# An antibody Fv against the acetolactate synthase small subunit

The surface this antibody covers on the acetolactate synthase small subunit consists of two helices, the loops beside them and a few strand residues. Acidic side chains are prominent, with a nonpolar patch between the helices and a glycine-containing loop that offers backbone for hydrogen bonding.

Target sequence: MDQFQQYNHTPQRRVISLLVDNQNGVLARVASLFCRRGFNIDSLTVSATNDPAISRITVTLHGDEQALSQLLLQTERLEVTRQIFELDPAKSLQRELLLLKVACDNQNRAELREISAIYKAKIIDLSPDSMVFELTGKPDKIDAFLTMFNGYEILEQCRTGVTALERGGKHEHMQKPKQEVSESQFPLPGMHCPEA

Starting Fv: VH: EVQLQQSGAELVKPGSSVKISCKTSGDNVDYVRMNWVKQSHGKSLEWIGNILFLIGSTRYNQKFKGKATLTVDKSSSTAYIQLNSLTSEDSAVYYCARLEPLDPYTLIFKGFYWGQGTTLTVSS VL: DIVMTQSPASLSASVGDTVTITCRASEFISNFLTWYQQKQGGSPQLLVYAASNLGDAVPSRFSGSGSGTQFSLKINRLQPEDFGTYYCQHYRRFISAFGGGTKLEIK

Modelled complex:
Amino acid sequence: MDQFQQYNHTPQRRVISLLVDNQNGVLARVASLFCRRGFNIDSLTVSATNDPAISRITVTLHGDEQALSQLLLQTERLEVTRQIFELDPAKSLQRELLLLKVACDNQNRAELREISAIYKAKIIDLSPDSMVFELTGKPDKIDAFLTMFNGYEILEQCRTGVTALERGGKHEHMQKPKQEVSESQFPLPGMHCPEA
Amino acid sequence: EVQLQQSGAELVKPGSSVKISCKTSGDNVDYVRMNWVKQSHGKSLEWIGNILFLIGSTRYNQKFKGKATLTVDKSSSTAYIQLNSLTSEDSAVYYCARLEPLDPYTLIFKGFYWGQGTTLTVSS
Amino acid sequence: DIVMTQSPASLSASVGDTVTITCRASEFISNFLTWYQQKQGGSPQLLVYAASNLGDAVPSRFSGSGSGTQFSLKINRLQPEDFGTYYCQHYRRFISAFGGGTKLEIK
Repeated sequence: MDQFQQYNHTPQRRVISLLVDNQNGVLARVASLFCRRGFNIDSLTVSATNDPAISRITVTLHGDEQALSQLLLQTERLEVTRQIFELDPAKSLQRELLLLKVACDNQNRAELREISAIYKAKIIDLSPDSMVFELTGKPDKIDAFLTMFNGYEILEQCRTGVTALERGGKHEHMQKPKQEVSESQFPLPGMHCPEA
Repeated sequence: EVQLQQSGAELVKPGSSVKISCKTSGDNVDYVRMNWVKQSHGKSLEWIGNILFLIGSTRYNQKFKGKATLTVDKSSSTAYIQLNSLTSEDSAVYYCARLEPLDPYTLIFKGFYWGQGTTLTVSS
Repeated sequence: DIVMTQSPASLSASVGDTVTITCRASEFISNFLTWYQQKQGGSPQLLVYAASNLGDAVPSRFSGSGSGTQFSLKINRLQPEDFGTYYCQHYRRFISAFGGGTKLEIK
């Protein structure tokens, strides 16, 4: 049976938030588990939280509900995982930063400036033959901005990946540290990543 | 899939003007830069110019400045070329052409998709 | 402006032949070169983009090669549907230039 034929439709982007112990090697363990389960990670951000012992990992990927639910259960069992949950777009704030370098000349510089103004991007570097834009926004805004450069010579592009928080005050995800799990039940074999 | 639909053939007299339309598919045409190309019978393709839907900015081949005027109407997703002071040398097929949407993840650019062409005949 | 010189201007060949069409740019254009096929009565259709990548649903008997200033389109085992006119195109910074075309006729 050809398993990848079941996945030829366009699955929706999913955003996962992890709170993990701030320890060496934690990111590698999480990434290995996601990769072993066949998920191709679109972006991953890691930062400290307001508690220096805890880091937040925000992962974006495409996948169906059942596969993702199993991935979340497996990741929750890691000793270092304090919490893991999928973010609901309607109940969360999601942001990404883009830096985009585009070739320009005297004939198209004004056009590029107008595009930047419309999308409220900042021009943060300008040379005789290039222009660099900075844009912060929701992933969809970043994607729409990039689409405007169809036909332009894009020299470099750098996206941070998504960072995200739930809306509102305290939430049910702010529960106690994760439950005790035997490490013998939770092996982390070598990583097998599909090519992106 | 990109689809371009041009207005029908035109038969006009010398000295007059004509306006040819090109409607493009898609939910959002802001990023679309519509190109126009002339092909005289038995001759090669000549690039006339282009126009960006978002702001109406244009670029013209120097040969066609004064002959051609490019405009867009975002609400109808339609680009236009107006040709003025027509002569028999303006008799040709006129094409619109555009790129497919940019994939923001791969940033790969492909070639143009073309309209079906509009035949313009300038005859007394 | 960049001038695209395409050769030959016409070419006669038989079904089953292999033919090569060339395109030369007056300046370095890296791989910003596209090949189109135009059949009689139709509009140009994409064959090859970025010098060597086949367009969607284009048969593998077509191949493009080259970079910089010299480019080629090769058609193996010509089929009856392959006869028509072929154009190369440079597109950079919104200025487009076309080659003069190559008319491929049945011998």

Every structure here is a computer model, and each effect on binding is judged from the modelled interface, with nothing measured. Numbering runs sequentially along each chain and follows no antibody scheme. Antibody residues are labelled heavy-chain or light-chain; all others belong to the target. Each trial makes one change to the incumbent, the best design up to that point.

## CDR-L3 and the Gly151 loop

Trial 1 puts valine in place of light-chain Phe94, whose ring lies against the target's Gly151 and Tyr152. Predicted binding is stronger, and the variant becomes the incumbent. Valine keeps that packing, and light-chain residues 93 and 94 now hydrogen-bond to Gly151, backbone to backbone. Heavy-chain Leu52 also reaches Ile115, and heavy-chain Leu107 reaches Leu146, while heavy-chain Arg33 loses its hydrogen bond to Tyr152 and heavy-chain Arg59 its salt bridge to Asp105. The smaller side chain probably lets the two backbones draw close enough to pair.

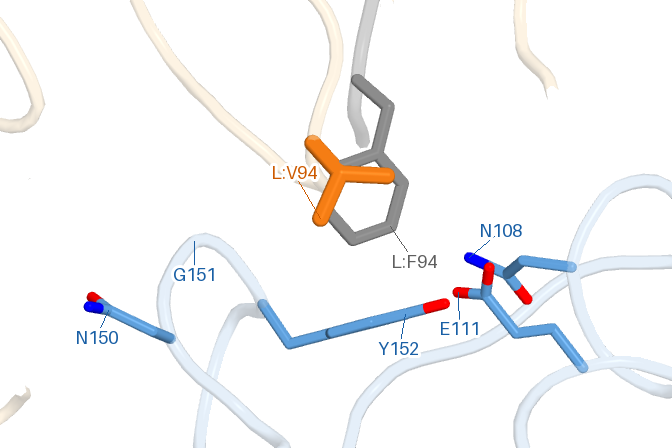
Valine in place of light-chain Phe94 beside Gly151 and Tyr152, with the old side chain gray, the new one orange and target residues blue. The close-ups each come from a single predicted structure, whose polar contacts are dashed; the description keeps to bonds found in a majority of the models.

Trial 2 tries asparagine in place of light-chain Arg93, which has the backbone bond to Gly151 and a salt bridge to Glu153. The change is predicted to strengthen binding and is carried forward. The backbone bond survives, but the salt bridge goes, so the contacts alone do not explain the gain. A short polar side chain may fit beside this loop more easily than a long, flexible one.

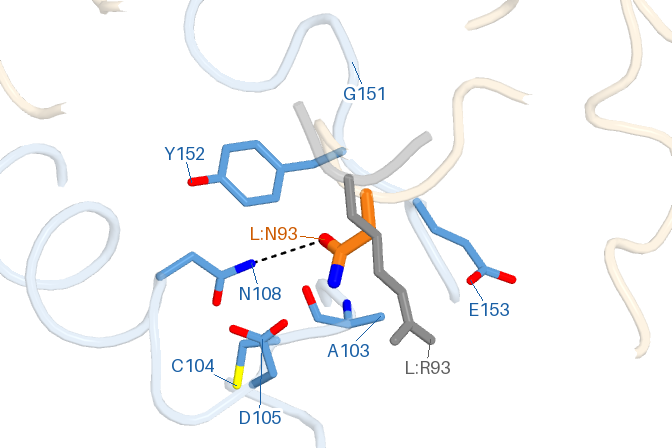
Asparagine in place of light-chain Arg93, with the target's Ala103, Gly151, Tyr152 and Glu153.

## Around Glu111

In trial 3, serine goes in place of heavy-chain Ile55, a CDR-H2 residue resting on the helical residues Glu111 and Glu114. Predicted binding is weaker, so isoleucine stays. Serine touches only Glu114. Glutamate has a nonpolar stem beneath its charged tip, and a branched hydrocarbon side chain likely covers such stems better than a small polar one.

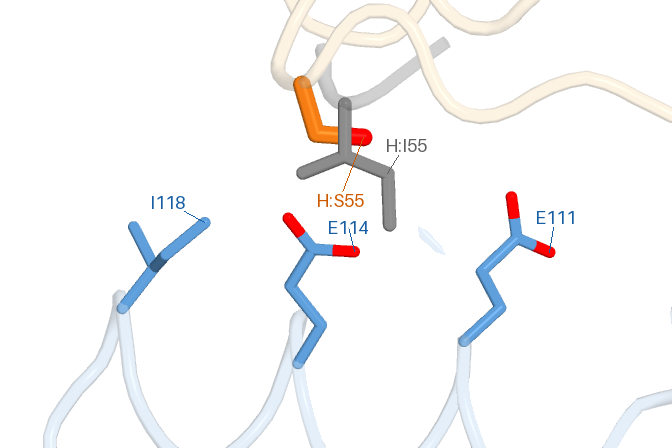
Serine in place of heavy-chain Ile55, near the target's Glu111, Glu114 and Ile118.

Trial 4 places tyrosine in place of heavy-chain Ser57, which sits against Glu111 and hydrogen-bonds to it. This is predicted to weaken binding, and the incumbent stands. Tyrosine still touches Glu111, but its hydrogen bond goes to the backbone of Gln107. Its hydroxyl presumably lies too far out to serve the nearby carboxylate, and the replacement bond seems a poor trade.

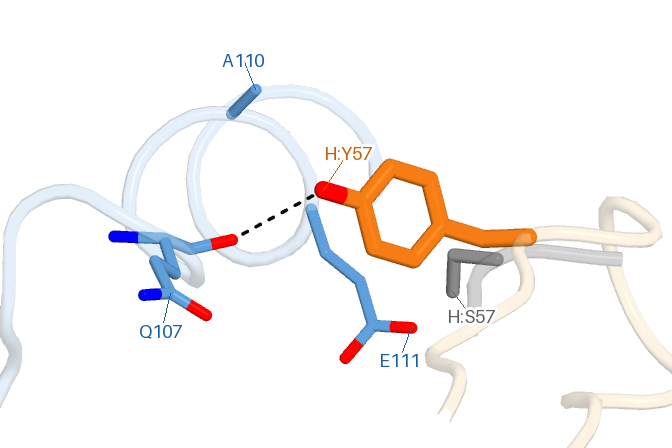
Tyrosine in place of heavy-chain Ser57, with the target's Gln107, Ala110 and Glu111.

Trial 5 tests arginine in place of light-chain Val94, which packs against Gly151 and Tyr152 and pairs with the Gly151 backbone. The model predicts weaker binding, and valine is retained. Arginine keeps the backbone bond and the Tyr152 contact, touches Asn108, hydrogen-bonds to the Gln107 backbone and forms a salt bridge with Glu111. It no longer packs on Gly151, however. The added contacts may not repay the cost of confining a long, charged side chain where a compact one fits.

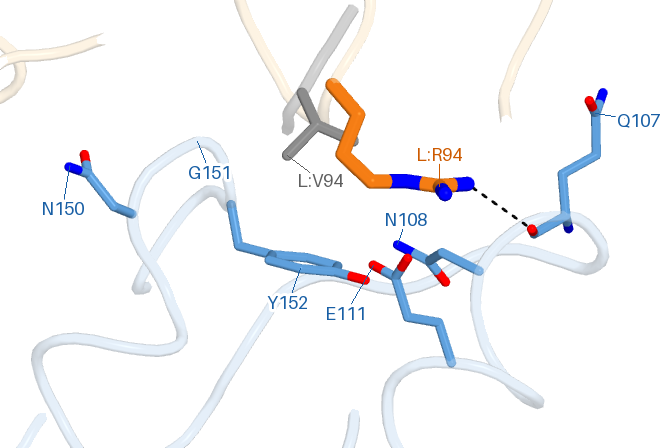
Arginine in place of light-chain Val94, among the target's Gln107, Asn108, Glu111, Gly151 and Tyr152.

Trial 6 introduces phenylalanine in place of heavy-chain Arg33, the CDR-H1 residue that forms a salt bridge with Glu111. Predicted binding is far weaker, and the change is dropped. The model cannot place this variant on the target with confidence, so there are no new contacts to read. A ring cannot offset a negative charge, which suggests that this ion pair helps anchor the complex.

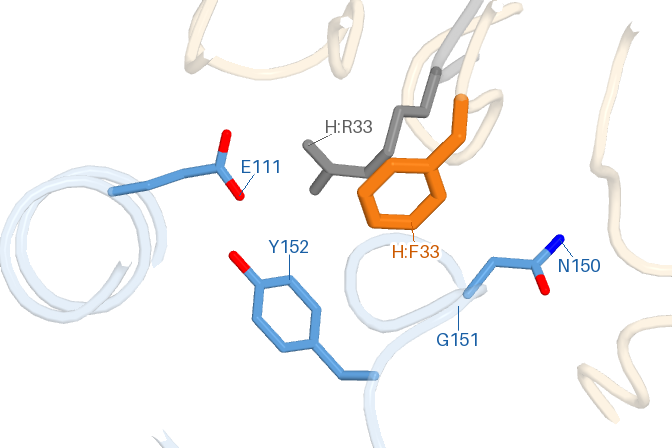
Phenylalanine in place of heavy-chain Arg33, overlaid on the incumbent's pose near the target's Glu111 and Tyr152.

## The heavy-chain loops along the helices

Trial 7 has histidine in place of heavy-chain Tyr31, a CDR-H1 residue that in the incumbent only grazes Thr147 and Met148. Binding is predicted to be stronger, making this variant the incumbent. Histidine brushes the same residues just as lightly, so the contacts give no explanation. A smaller polar ring may simply be easier to accommodate at the rim.

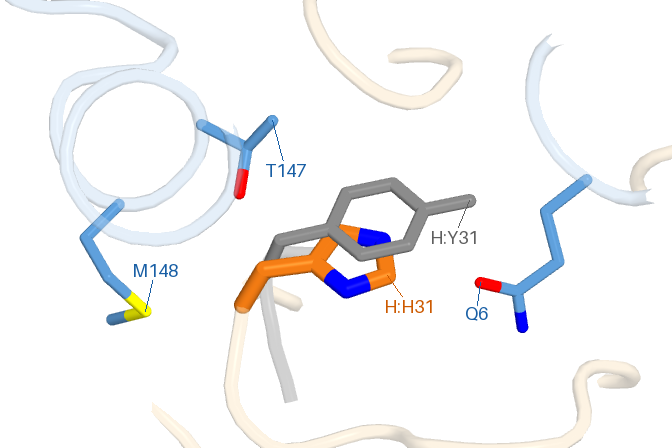
Histidine in place of heavy-chain Tyr31, with the target's Gln6, Thr147 and Met148.

Trial 8 uses valine in place of heavy-chain Ile55, which in the current model leans on Glu114 alone. Predicted binding is about the same, and the incumbent keeps isoleucine. Valine makes the same contact. Together with the serine result, this suggests that a branched, nonpolar side chain matters more here than isoleucine's extra carbon.

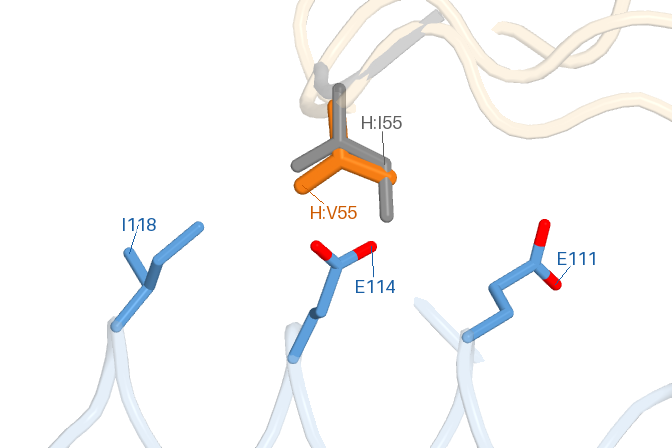
Valine in place of heavy-chain Ile55, beside the target's Glu111, Glu114 and Ile118.

Trial 9 moves to CDR-H3, with tryptophan in place of heavy-chain Leu102, which lies on Thr147 and Asn150. The change makes little difference to predicted binding and is not kept. Tryptophan leaves Thr147, spreads over Phe149, Asn150 and Ile154, and hydrogen-bonds to Asn150, while heavy-chain His31 settles against Thr147. Meanwhile heavy-chain Pro104 loses touch with Asp143 and Leu146, and heavy-chain Tyr105 loses its hydrogen bond to Arg13. What the large ring gains locally appears to be cancelled further along the loop.

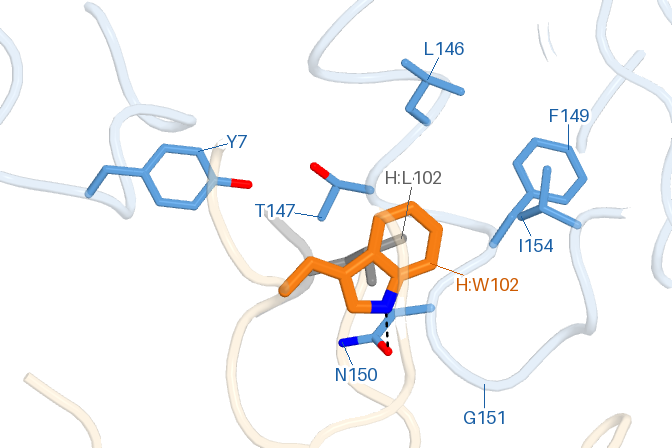
Tryptophan in place of heavy-chain Leu102, with the target's Thr147, Phe149, Asn150 and Ile154.

Trial 10 sets asparagine in place of heavy-chain Pro101, which has only glancing contact with Asn150. Predicted binding is essentially unchanged, so proline remains. The new side chain is equally peripheral, and the loop seems not to depend on proline's rigidity here.

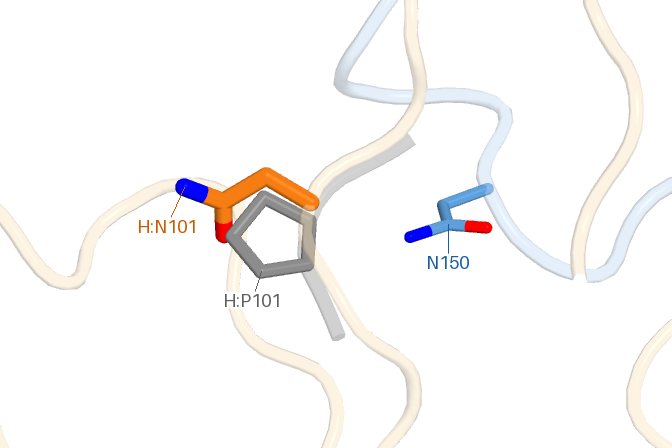
Asparagine in place of heavy-chain Pro101, next to the target's Asn150.

## CDR-L3 and the heavy-chain rim

Trial 11 puts valine in place of light-chain Asn93. In the current incumbent, this asparagine touches Ala103 and hydrogen-bonds to the backbone of Glu153, as well as pairing with the Gly151 backbone. The change is predicted to weaken binding greatly and is discarded. Valine packs against Gly151 and Tyr152 without those hydrogen bonds, and the antibody shifts on the target. Heavy-chain Leu52 comes away from Glu111 and Ile115, and heavy-chain Ser57 no longer packs on Glu111. Asparagine's short amide probably helps hold the loops in register, a job that arginine does less well and a branched, nonpolar side chain cannot do.

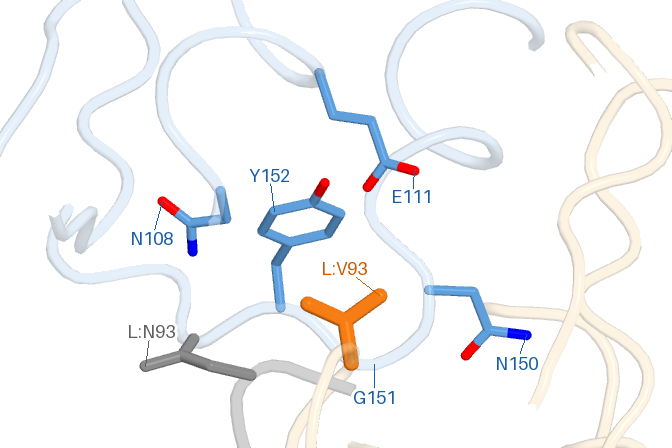
Valine in place of light-chain Asn93, with the earlier binder overlaid on the variant's pose near the target's Gly151 and Tyr152.

Trial 12 tries lysine in place of heavy-chain Ile55, the residue lying against Glu114. Predicted binding is much weaker, and the incumbent is unchanged. No reliable pose emerges, even though a positive charge might seem suited to the nearby glutamates. Without contacts to inspect, the cause is uncertain, but the result fits a site that prefers compact, nonpolar packing to charge pairing.

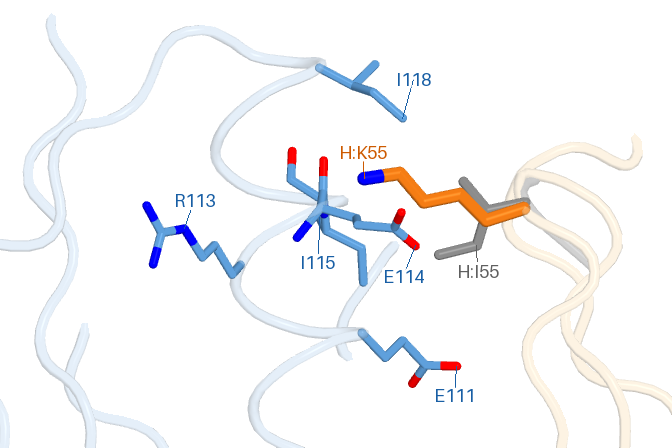
Lysine in place of heavy-chain Ile55, overlaid on the incumbent's pose near the target's Glu111, Arg113 and Glu114.

In trial 13, lysine goes in place of light-chain Arg92, the salt-bridge partner of Glu153. Predicted binding holds about level, and arginine stays. Lysine forms the same bridge, so either positive group appears able to do the job.

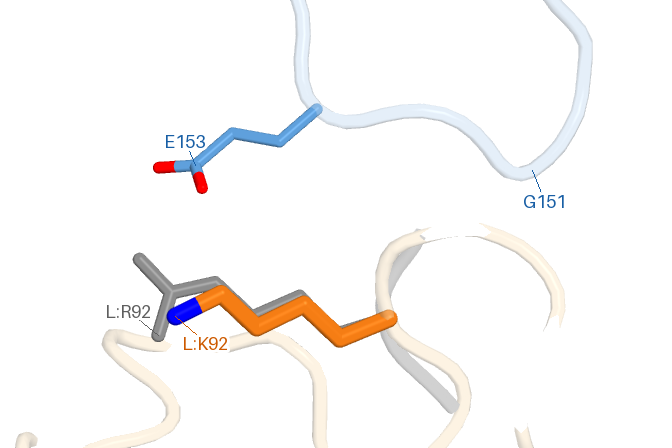
Lysine in place of light-chain Arg92, with the target's Gly151 and Glu153.

Trial 14 tests asparagine in place of heavy-chain Asp30, which scarcely reaches Met148. The model predicts no appreciable change in binding, and the variant is set aside. Asparagine is just as remote, probably too far from the target for the lost charge to matter.

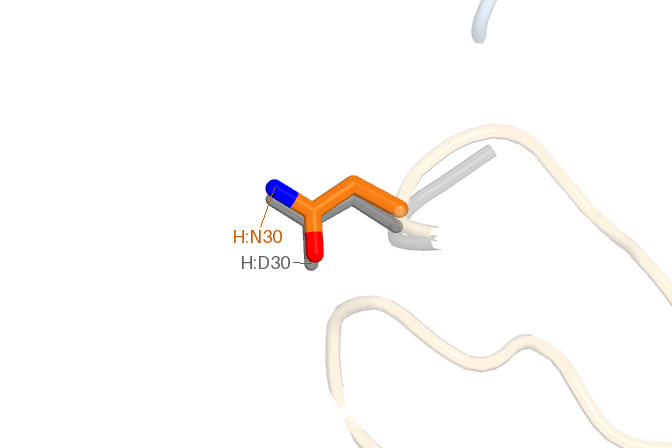
Asparagine in place of heavy-chain Asp30, with no target residue near enough to be drawn.

Trial 15 introduces tyrosine in place of light-chain Val94, which nestles against Gly151 and Tyr152 and bonds to the Gly151 backbone. Predicted binding is weaker, so valine stays. Tyrosine preserves the backbone bond and the Tyr152 contact but gives up the packing on Gly151. Phenylalanine, arginine and tyrosine all trail valine here, which points to limited room beside the target's loop.

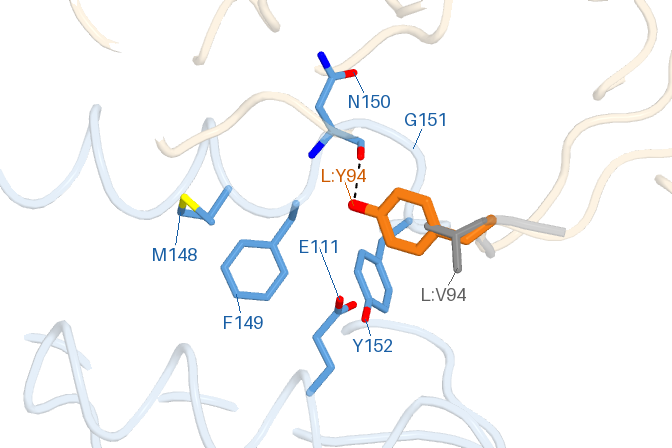
Tyrosine in place of light-chain Val94, with the target's Glu111, Met148, Gly151 and Tyr152.

## The interface as a whole

The best design is the incumbent from trial 7. It carries valine in place of light-chain Phe94, asparagine in place of light-chain Arg93 and histidine in place of heavy-chain Tyr31. Its predicted binding is far stronger than that of the starting Fv, although the modelled interface is only moderately confident.

Final Fv: VH: EVQLQQSGAELVKPGSSVKISCKTSGDNVDHVRMNWVKQSHGKSLEWIGNILFLIGSTRYNQKFKGKATLTVDKSSSTAYIQLNSLTSEDSAVYYCARLEPLDPYTLIFKGFYWGQGTTLTVSS VL: DIVMTQSPASLSASVGDTVTITCRASEFISNFLTWYQQKQGGSPQLLVYAASNLGDAVPSRFSGSGSGTQFSLKINRLQPEDFGTYYCQHYRNVISAFGGGTKLEIK

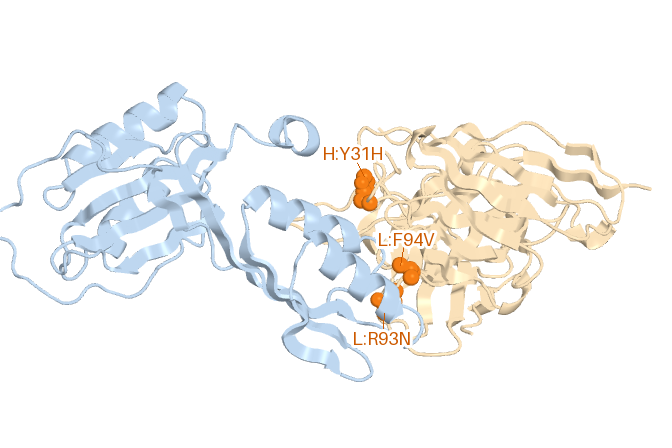
The final complex, with the target pale blue, the antibody pale orange and the side chains that differ from the start as orange spheres.

At the target's Gly151 loop, the predictions favor close backbone pairing, supported by a short polar side chain at light-chain 93 and a compact nonpolar one at light-chain 94. Either arginine or lysine at light-chain 92 can meet Glu153. Around Glu111 and Glu114, they favor arginine at heavy-chain 33, a small hydrogen-bonding residue at heavy-chain 57, and isoleucine or valine at heavy-chain 55. At the rim, histidine is preferred to tyrosine at heavy-chain 31, while heavy-chain 30, 101 and 102 each tolerate the one alternative tried.

Other modelled contacts go untested. Heavy-chain Leu52 and Leu54 cover the nonpolar patch of Ile115, Ile118 and Met148, heavy-chain Arg59 pairs with Asp105, and CDR-H3 extends across Leu146, Asn150 and Ile154.

The predictions argue against bulk at light-chain 94 or heavy-chain 57 and against serine at heavy-chain 55. They argue most strongly against giving up the heavy-chain Arg33 salt bridge, making light-chain 93 nonpolar or putting lysine at heavy-chain 55. Acidic as this surface is, they favor a close fit over added positive charge.